# Substitutions in a minibinder against a bacterial DUF6924 protein

The target is a bacterial DUF6924 domain-containing protein.

Target sequence: MKKLPKTDNSLVLRSDFSDDSAWESICAAIREPVGEFRAFVDCINDSDYEGLTIEQLIAIAPKGSDHSFVFIVDRTALTHVEHPILVVDLYDEPGRTFRVIPREMWSVENNLSIANMEYCEFAVSVDQDGIFRGFPQS

Starting binder: MRYFRYFRAMKFLMQRLADHPDPEIRALVRYFEENREEFKNNLEAFYAFLVVLYEEFKRNPDHGLTKFYLKALEKLISRIERIIEQ

Predicted complex (target, then binder):
């Protein structure tokens, strides 16, 4: 299993290779600005990560990267109508997960990457199906 | 090091700010990038940089992104101050 790339952008790893068109659509949706905001990601389309498990990710992450979290586009992300992307904690509770829809990716990415919010603030704000669809409006 | 998480956060922020419309912010980004090892290894220098960057953002208050970065910098500064006090 290849080391994680060293980059100052957040990582989006492709772990399922069954649908290239869905992968490209999801990456485009992730990059789409939402108002003045956007997610700052590298979308990694490397078949060396096919079938990547959370345990494998935790094992390889210290060897190649100082990222505190990563995004994974797995089969669920490719096939579910809302394309919920897996968000994996690598820092506070390594292996903890929740999912995020592409339109809310900027919020997770911006706030976690610059330490403005903690991973758990998103993880406890998911809907009952484990998907973060944004914070309640105040 | 006790502040590596916040140094990492600053690395990510610098990438976001590299094409910022304010030339003073772009100059601060270049200065950070040219001196990463000093900021990684010198808490006082890192703190001083955060304050300078924060003050520059305060001079340009009218953007939604400016408000977001100001709040993030305030948090980073507060966290570093707590480390210094310990």
């Amino acid at each position: 299993m290849k080391k994680l790339p060293k980059t100052d952008n957040s990582l989006v790893l492709r772990s399922d290779f069954s649908d290239d068109s869905a992968w490209e659509s999801i990456c485009a949706a992730i990059r789409e600005p939402v108002g003045e905001f956007r997610a700052f990601v590298d979308c990694i389309n490397d078949s060396d990560y096919e079938g990547l498990t959370i345990e494998q990710l935790i094992a390889i992450a210290p060897k190649g990267s100082d990222h505190s979290f990563v995004f994974i586009v797995d089969r669920t992300a490719l096939t579910h109508v809302e394309h919920p992307i897996l968000v994996v904690d690598l820092y506070d509770e390594p292996g903890r997960t929740f999912r995020v829809i592409p339109r809310e990716m900027w919020s997770v990415e911006n706030n976690l990457s610059i330490a403005n919010m903690e991973y758990c603030e998103f993880a406890v704000s998911v809907d009952q199906d484990g998907i973060f669809r944004g914070f309640p409006q105040s | 090091m006790r502040y590596f998480r916040y140094f990492r956060a600053m690395k990510f922020l610098m990438q976001r700010l590299a094409d910022h419309p304010d030339p003073e912010i772009r100059a601060l980004v270049r200065y950070f990038e040219e001196n990463r090892e000093e900021f990684k290894n010198n808490l006082e220098a890192f703190y001083a940089f955060l304050v300078v960057l924060y003050e520059e953002f305060k001079r340009n208050p009218d953007h939604g992104l400016t408000k977001f970065y100001l709040k993030a910098l305030e948090k980073l500064i507060s966290r570093i101050e707590r480390i210094i006090e310990q």

Every structure and outcome here reflects a computed view of the interface, and nothing has been measured in a laboratory.

## Arg5 to Lys, Phe68 to Leu, Leu76 to Ile

This mutant ranks far worse than the start, which remains the running best. On binder helix 1, Lys5 preserves the salt bridge to target Glu118. On helix 4, Phe68 lies against target Phe37, Asn110, Asn111 and Ile114, whereas leucine reaches only Ile114, and nearby binder Leu65 loses its packing too. These losses probably outweigh Ile76's closer contact with target Ala115.

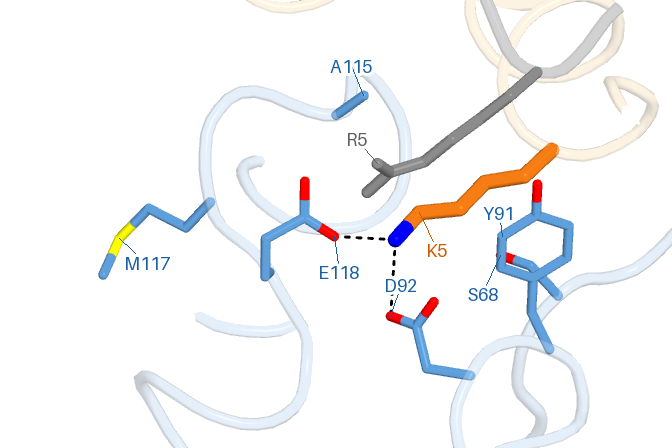
Arg5 to Lys, with the old side chain gray, the new one orange, and target residues including Tyr91, Asp92 and Glu118 blue. Here and below, any dashes link polar atoms that lie close in one sampled model; some don't hold up in repeat predictions, and the text doesn't count them.

## Phe12 to Asn, Gln15 to His, Lys71 to Gly

Predicted binding is stronger, and all three substitutions enter the running best. On helix 1, Asn12 trades phenylalanine's broad packing for a hydrogen bond to the backbone of target Ser113. His15 stays against target Asp8 and adds a hydrogen bond to Asn9. Binder position 71 only grazes the target either way. This polar patch may prefer hydrogen-bonding partners, though no substitution is tested alone.

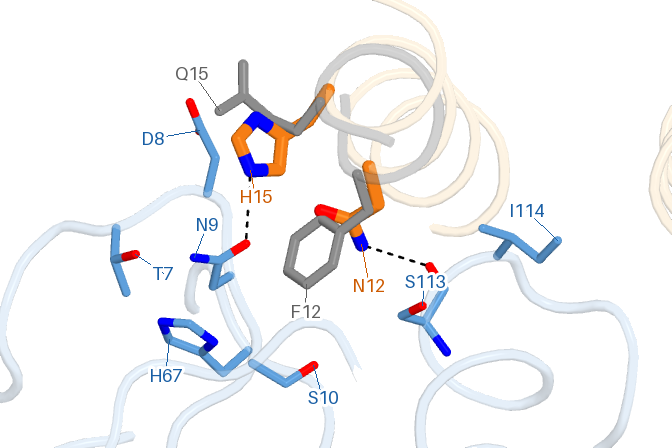
Phe12 to Asn and Gln15 to His beside target Asp8, Asn9 and Ser113.

## His15 to Met, Arg16 to Asn, Tyr69 to Trp

The mutant underperforms the running best in silico and is dropped. Met15 gives up the hydrogen bond to target Asn9. Next along helix 1, short, neutral Asn16 loses arginine's salt bridge to target Glu109 and hydrogen bond to Ser113. On helix 4, Trp69 lacks tyrosine's contact with target Ile114. The binder also shifts, perhaps because its polar anchors are gone.

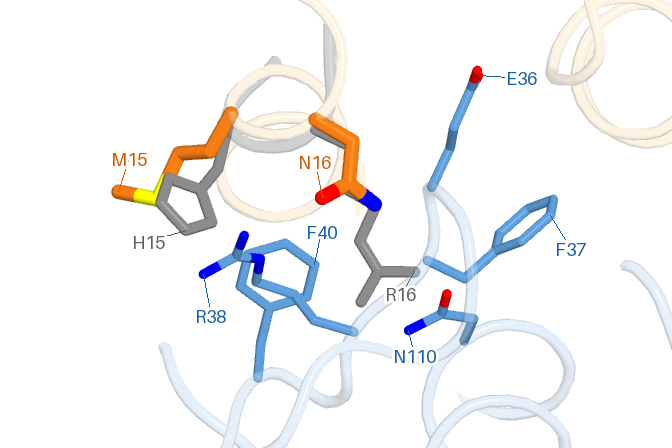
Arg16 to Asn and His15 to Met near target Phe40 and Asn110, with the old binder laid onto the new pose.

## Arg5 to Thr, His15 to Tyr, Phe68 to Thr

These substitutions bring a large predicted loss and are discarded. The binder cannot be placed reliably, so its new contacts are unknown. Threonine plausibly lacks both the charge that pairs Arg5 with target Asp92 and Glu118 and the bulk with which Phe68 spans target Phe37 and Ile114.

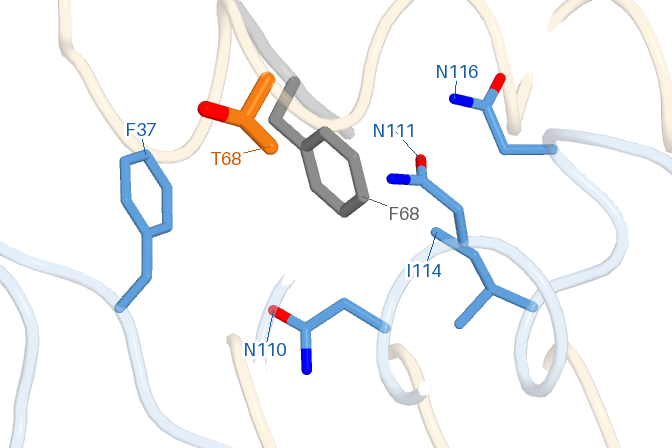
Phe68 to Thr with target Phe37, Asn110, Asn111 and Ile114.

## Ala9 to Tyr, Asn12 to Gln, His15 to Tyr

Predicted binding is far weaker, so the running best stands. On helix 1, Tyr9 touches target Ile114 and Ala115 just as alanine does. Gln12 moves its hydrogen bond from the backbone of target Ser113 to that of Asp8, while Tyr15 still bonds to target Asn9. The contacts do not explain so large a loss, although crowding is possible.

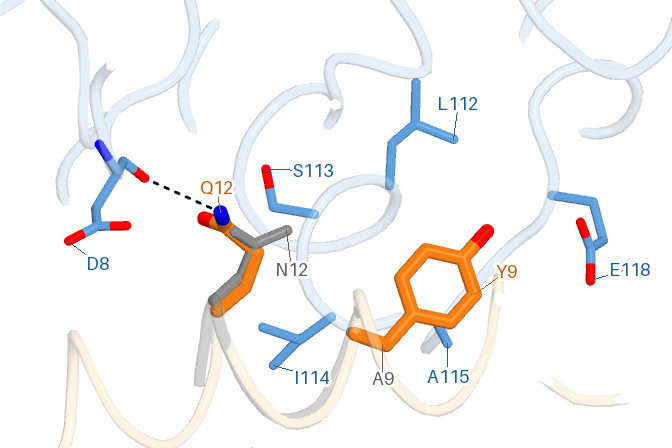
Ala9 to Tyr and Asn12 to Gln near target Asp8, Ser113 and Ile114.

## Ala9 to Lys, Lys75 to Leu, Leu76 to Phe

This combination ranks far worse and is not kept. Lys9 adds hydrogen bonds to target Ser68 and Leu112, and Phe76 meets target Ile114. However, Leu75 on helix 4 cannot make lysine's hydrogen bonds to target Asn116, and binder Arg5 and Arg8 lose their links to target Asp92 and Ser65, respectively. The new contacts apparently fail to repay these polar losses.

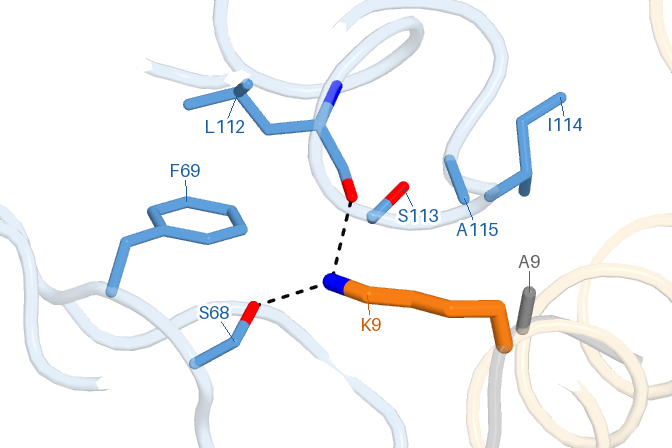
Ala9 to Lys beside target Ser68, Leu112 and Ile114.

## Arg5 to Asn, Arg8 to Met, Leu65 to Gly

The substitutions are predicted to impair binding greatly and are set aside. Asn5 still touches target Tyr91 but forms no salt bridges. Met8, a turn along helix 1, loses arginine's hydrogen bond to the backbone of target Ser65. On helix 4, Gly65 has no side chain to cover target Glu36 and Phe37. Both helices may contribute to the loss.

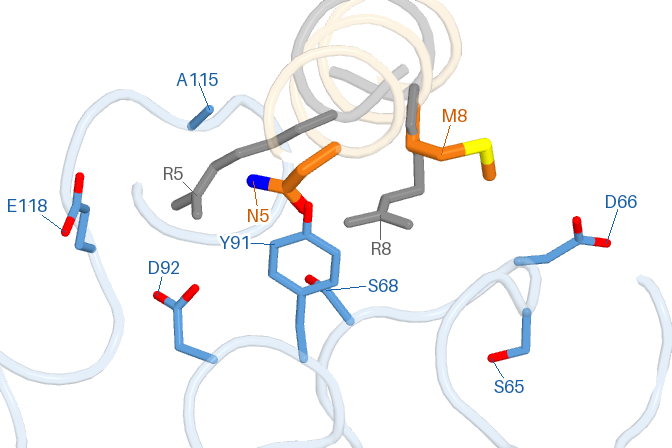
Arg5 to Asn and Arg8 to Met near target Ser65, Asp66, Tyr91 and Glu118.

## Arg5 to Gln, Arg8 to His, Lys75 to Arg

In silico, this mutant underperforms by a wide margin and is dropped. Gln5 loses the salt bridges to target Asp92 and Glu118, while His8 releases target Ser65 and only brushes Asp66. Arg75 gains a salt bridge to target Glu121 but no longer bonds to the side chain of target Asn116. Extra pairing on helix 4 seemingly cannot replace charge on helix 1.

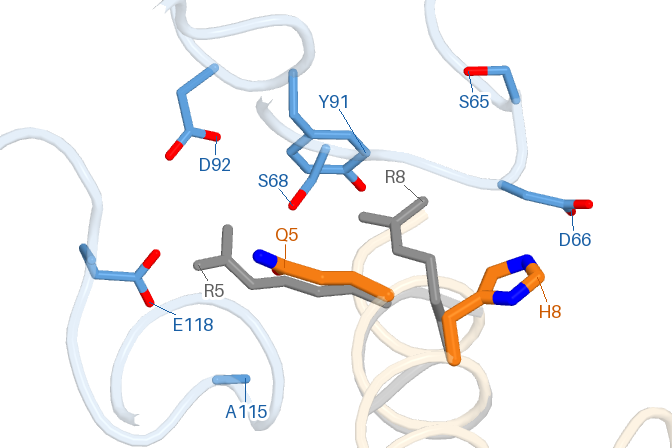
Arg8 to His and Arg5 to Gln near target Asp66, Asp92 and Glu118.

## Arg8 to Tyr, Leu13 to His, Phe68 to Ala

The predicted loss is large, leaving the running best unchanged. Tyr8 hydrogen-bonds to target Asp66 instead of Ser65. Also on helix 1, His13 bonds to the backbone of target Ile114, a residue that leucine only skims. Ala68, however, keeps none of phenylalanine's packing, which is a likely reason for the outcome.

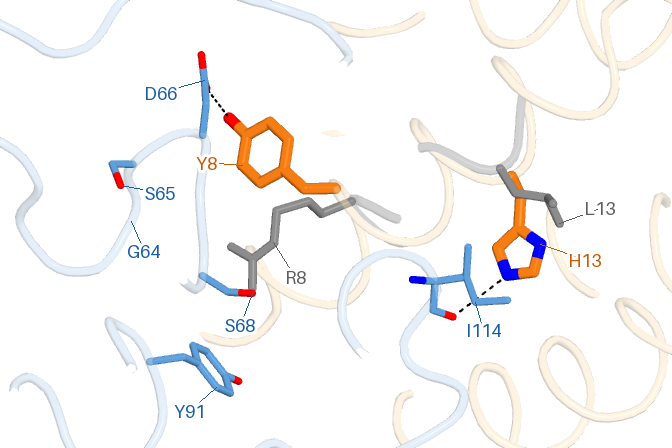
Arg8 to Tyr and Leu13 to His with target Ser65, Asp66 and Ile114.

## Arg5 to Gly, Tyr69 to Phe, Lys75 to Gln

This mutant ranks far worse and is discarded. Gly5 forfeits the salt bridges and nearly all contact with target Tyr91. Phe69 no longer rests steadily on target Ile114, and Gln75, although polar, loses the hydrogen bonds to target Asn116. All three substitutions remove contacts, so none can be singled out.

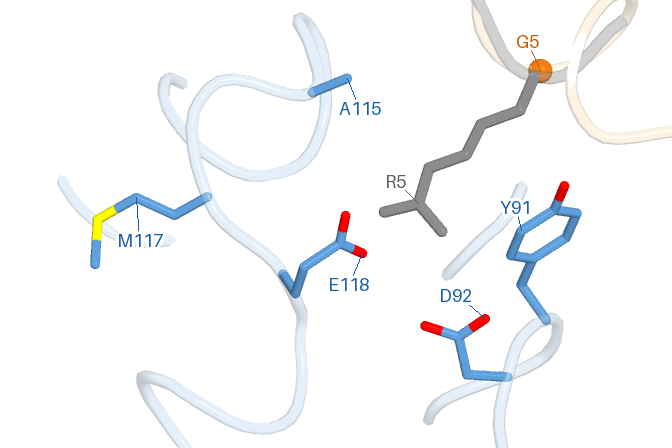
Arg5 to Gly beside target Tyr91, Asp92 and Glu118.

## Arg5 to Asn, Arg16 to Met, Leu65 to His

Predicted binding is much weaker, and the running best stays. His65 preserves leucine's packing and adds a hydrogen bond to the backbone of target Glu36. Asn5 and Met16 still touch target Tyr91 and Phe40, respectively, but lose their salt bridges. Packing alone appears insufficient opposite these acidic parts of the target.

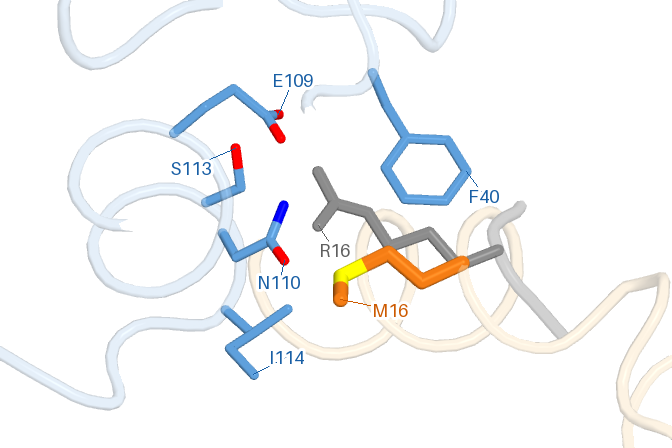
Arg16 to Met near target Phe40, Glu109 and Asn110.

## Ala9 to Arg, Lys11 to Tyr, Ala72 to Val

The mutant ranks far worse and is not retained. No trustworthy arrangement of the complex emerges, so any explanation is tentative. In the running best, Ala9 on helix 1 and Ala72 on helix 4 both touch target Ile114, where larger side chains may fit poorly. Tyrosine also lacks the charge for Lys11's salt bridge to target Asp66.

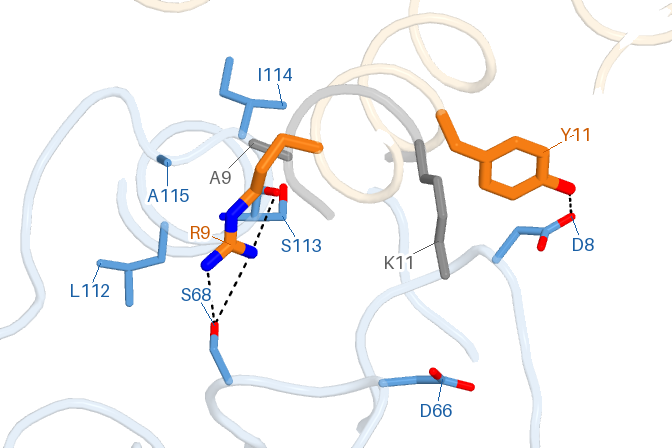
Ala9 to Arg and Lys11 to Tyr with target Asp66, Ile114 and Ala115.

## Phe4 to Tyr, Arg5 to Phe, Asn12 to Leu

These helix 1 substitutions are predicted to impair binding and are dropped. Tyr4 loses contact with target Gly64. Phe5 lies against target Ser68, Tyr91 and Ala115 without salt bridges, and Leu12 touches target Asp8 and Ser113 without asparagine's hydrogen bond. The added packing may only partly offset the lost polar interactions.

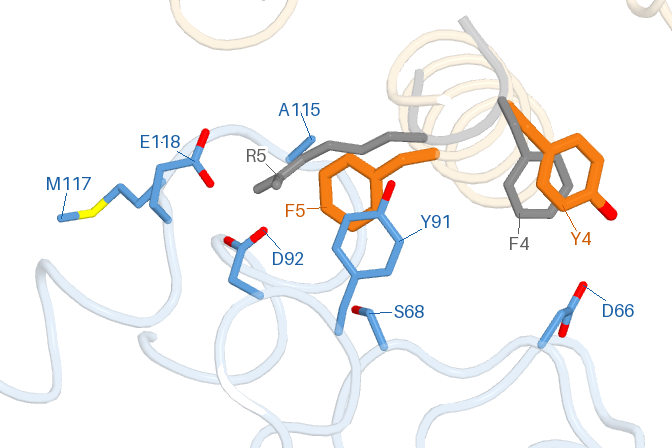
Arg5 to Phe and Phe4 to Tyr near target Ser68, Tyr91 and Ala115.

## Arg5 to Leu, Leu65 to Tyr, Phe68 to Met

A large predicted loss leaves the running best in place. Met68 retains phenylalanine's partners and adds target Trp106, while Tyr65 keeps target Phe37 but loses Glu36. Leu5 cannot form salt bridges. Missing charge is a plausible cause, though flexible methionine may also be a poor replacement for a rigid ring.

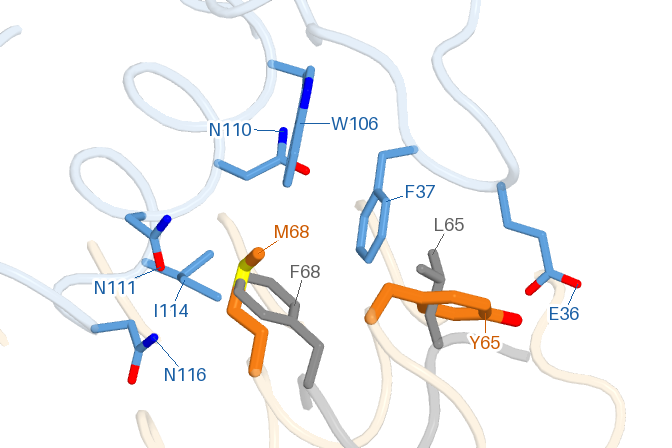
Phe68 to Met and Leu65 to Tyr beside target Phe37, Trp106 and Ile114.

## Phe4 to Leu, Arg16 to Lys, Gly64 to Pro

This mutant outperforms the running best in silico and replaces it. Lys16 preserves the salt bridge to target Glu109 and hydrogen bond to Ser113, adding contact with Asn110. Pro64 settles against target Glu36 and may stiffen the binder loop before helix 4. Leu4 makes no lasting contact. Meanwhile, binder Arg8 gains a salt bridge to target Asp66 and a hydrogen bond to the backbone of target Gly64, while binder Arg5 releases target Asp92. The credit cannot be divided among the substitutions.

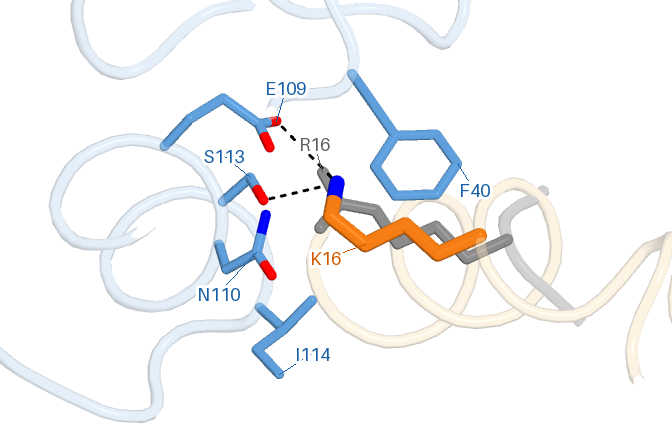
Arg16 to Lys beside target Phe40, Glu109, Asn110 and Ser113.

## Arg8 to Met, Lys11 to Arg, Ala72 to Gly

Predicted binding is weaker, and these substitutions are not kept. Met8 loses arginine's hydrogen bonds and salt bridge. Arg11 pairs with target Asp8, but binder Glu33 also approaches that acid and may repel it. Gly72 trades alanine's packing for a backbone hydrogen bond to target Asn116. Binder Arg5 and Phe68 also lose target Glu118 and Ile114, respectively, suggesting wider loosening.

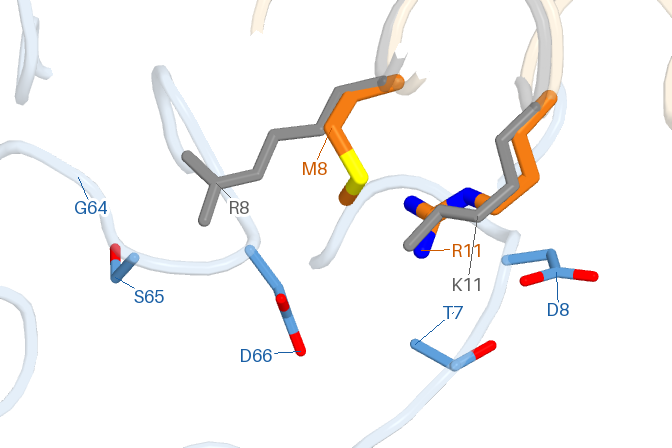
Arg8 to Met and Lys11 to Arg near target Asp8, Ser65 and Asp66.

## What the target wants from a binder

The best design ranks far better than the start. It carries Phe4 to Leu, Phe12 to Asn, Gln15 to His, Arg16 to Lys, Gly64 to Pro and Lys71 to Gly.

Final binder: MRYLRYFRAMKNLMHKLADHPDPEIRALVRYFEENREEFKNNLEAFYAFLVVLYEEFKRNPDHPLTKFYLGALEKLISRIERIIEQ

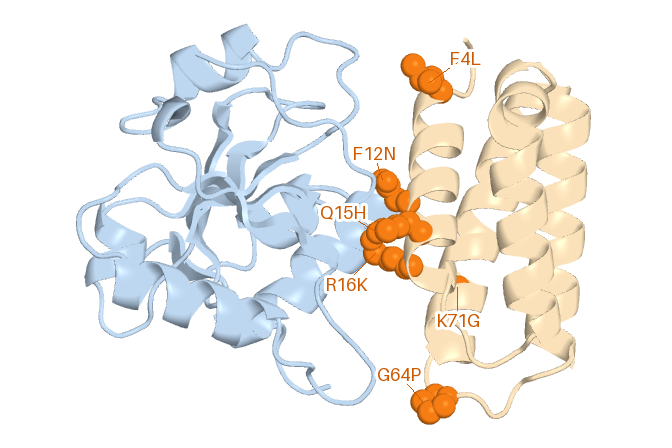
The final complex, with the target pale blue, the binder pale orange and the side chains that differ from the start as orange spheres.

On binder helix 1, the predictions favor long, positive side chains opposite acids: Arg5, Arg8 and Lys16 meet target Glu118, Asp66 and Glu109, respectively. Between them, they favor hydrogen-bonding residues, with Asn12 facing target Ser113 and His15 facing target Asn9.

Around helix 4, they favor nonpolar packing, with Pro64 and Leu65 at target Glu36 and aromatic Phe68 spanning target Phe37 and Ile114. Small binder residues Ala9 and Ala72 also rest on that isoleucine, while binder Lys75 and Arg79 hold target Asn116 and Glu118.

Because substitutions always come in groups, these preferences remain inferences. The predictions argue against neutralizing binder positions 5, 8, 16 or 75, shrinking Phe68 or enlarging Ala9, even when the mutant gains contacts elsewhere.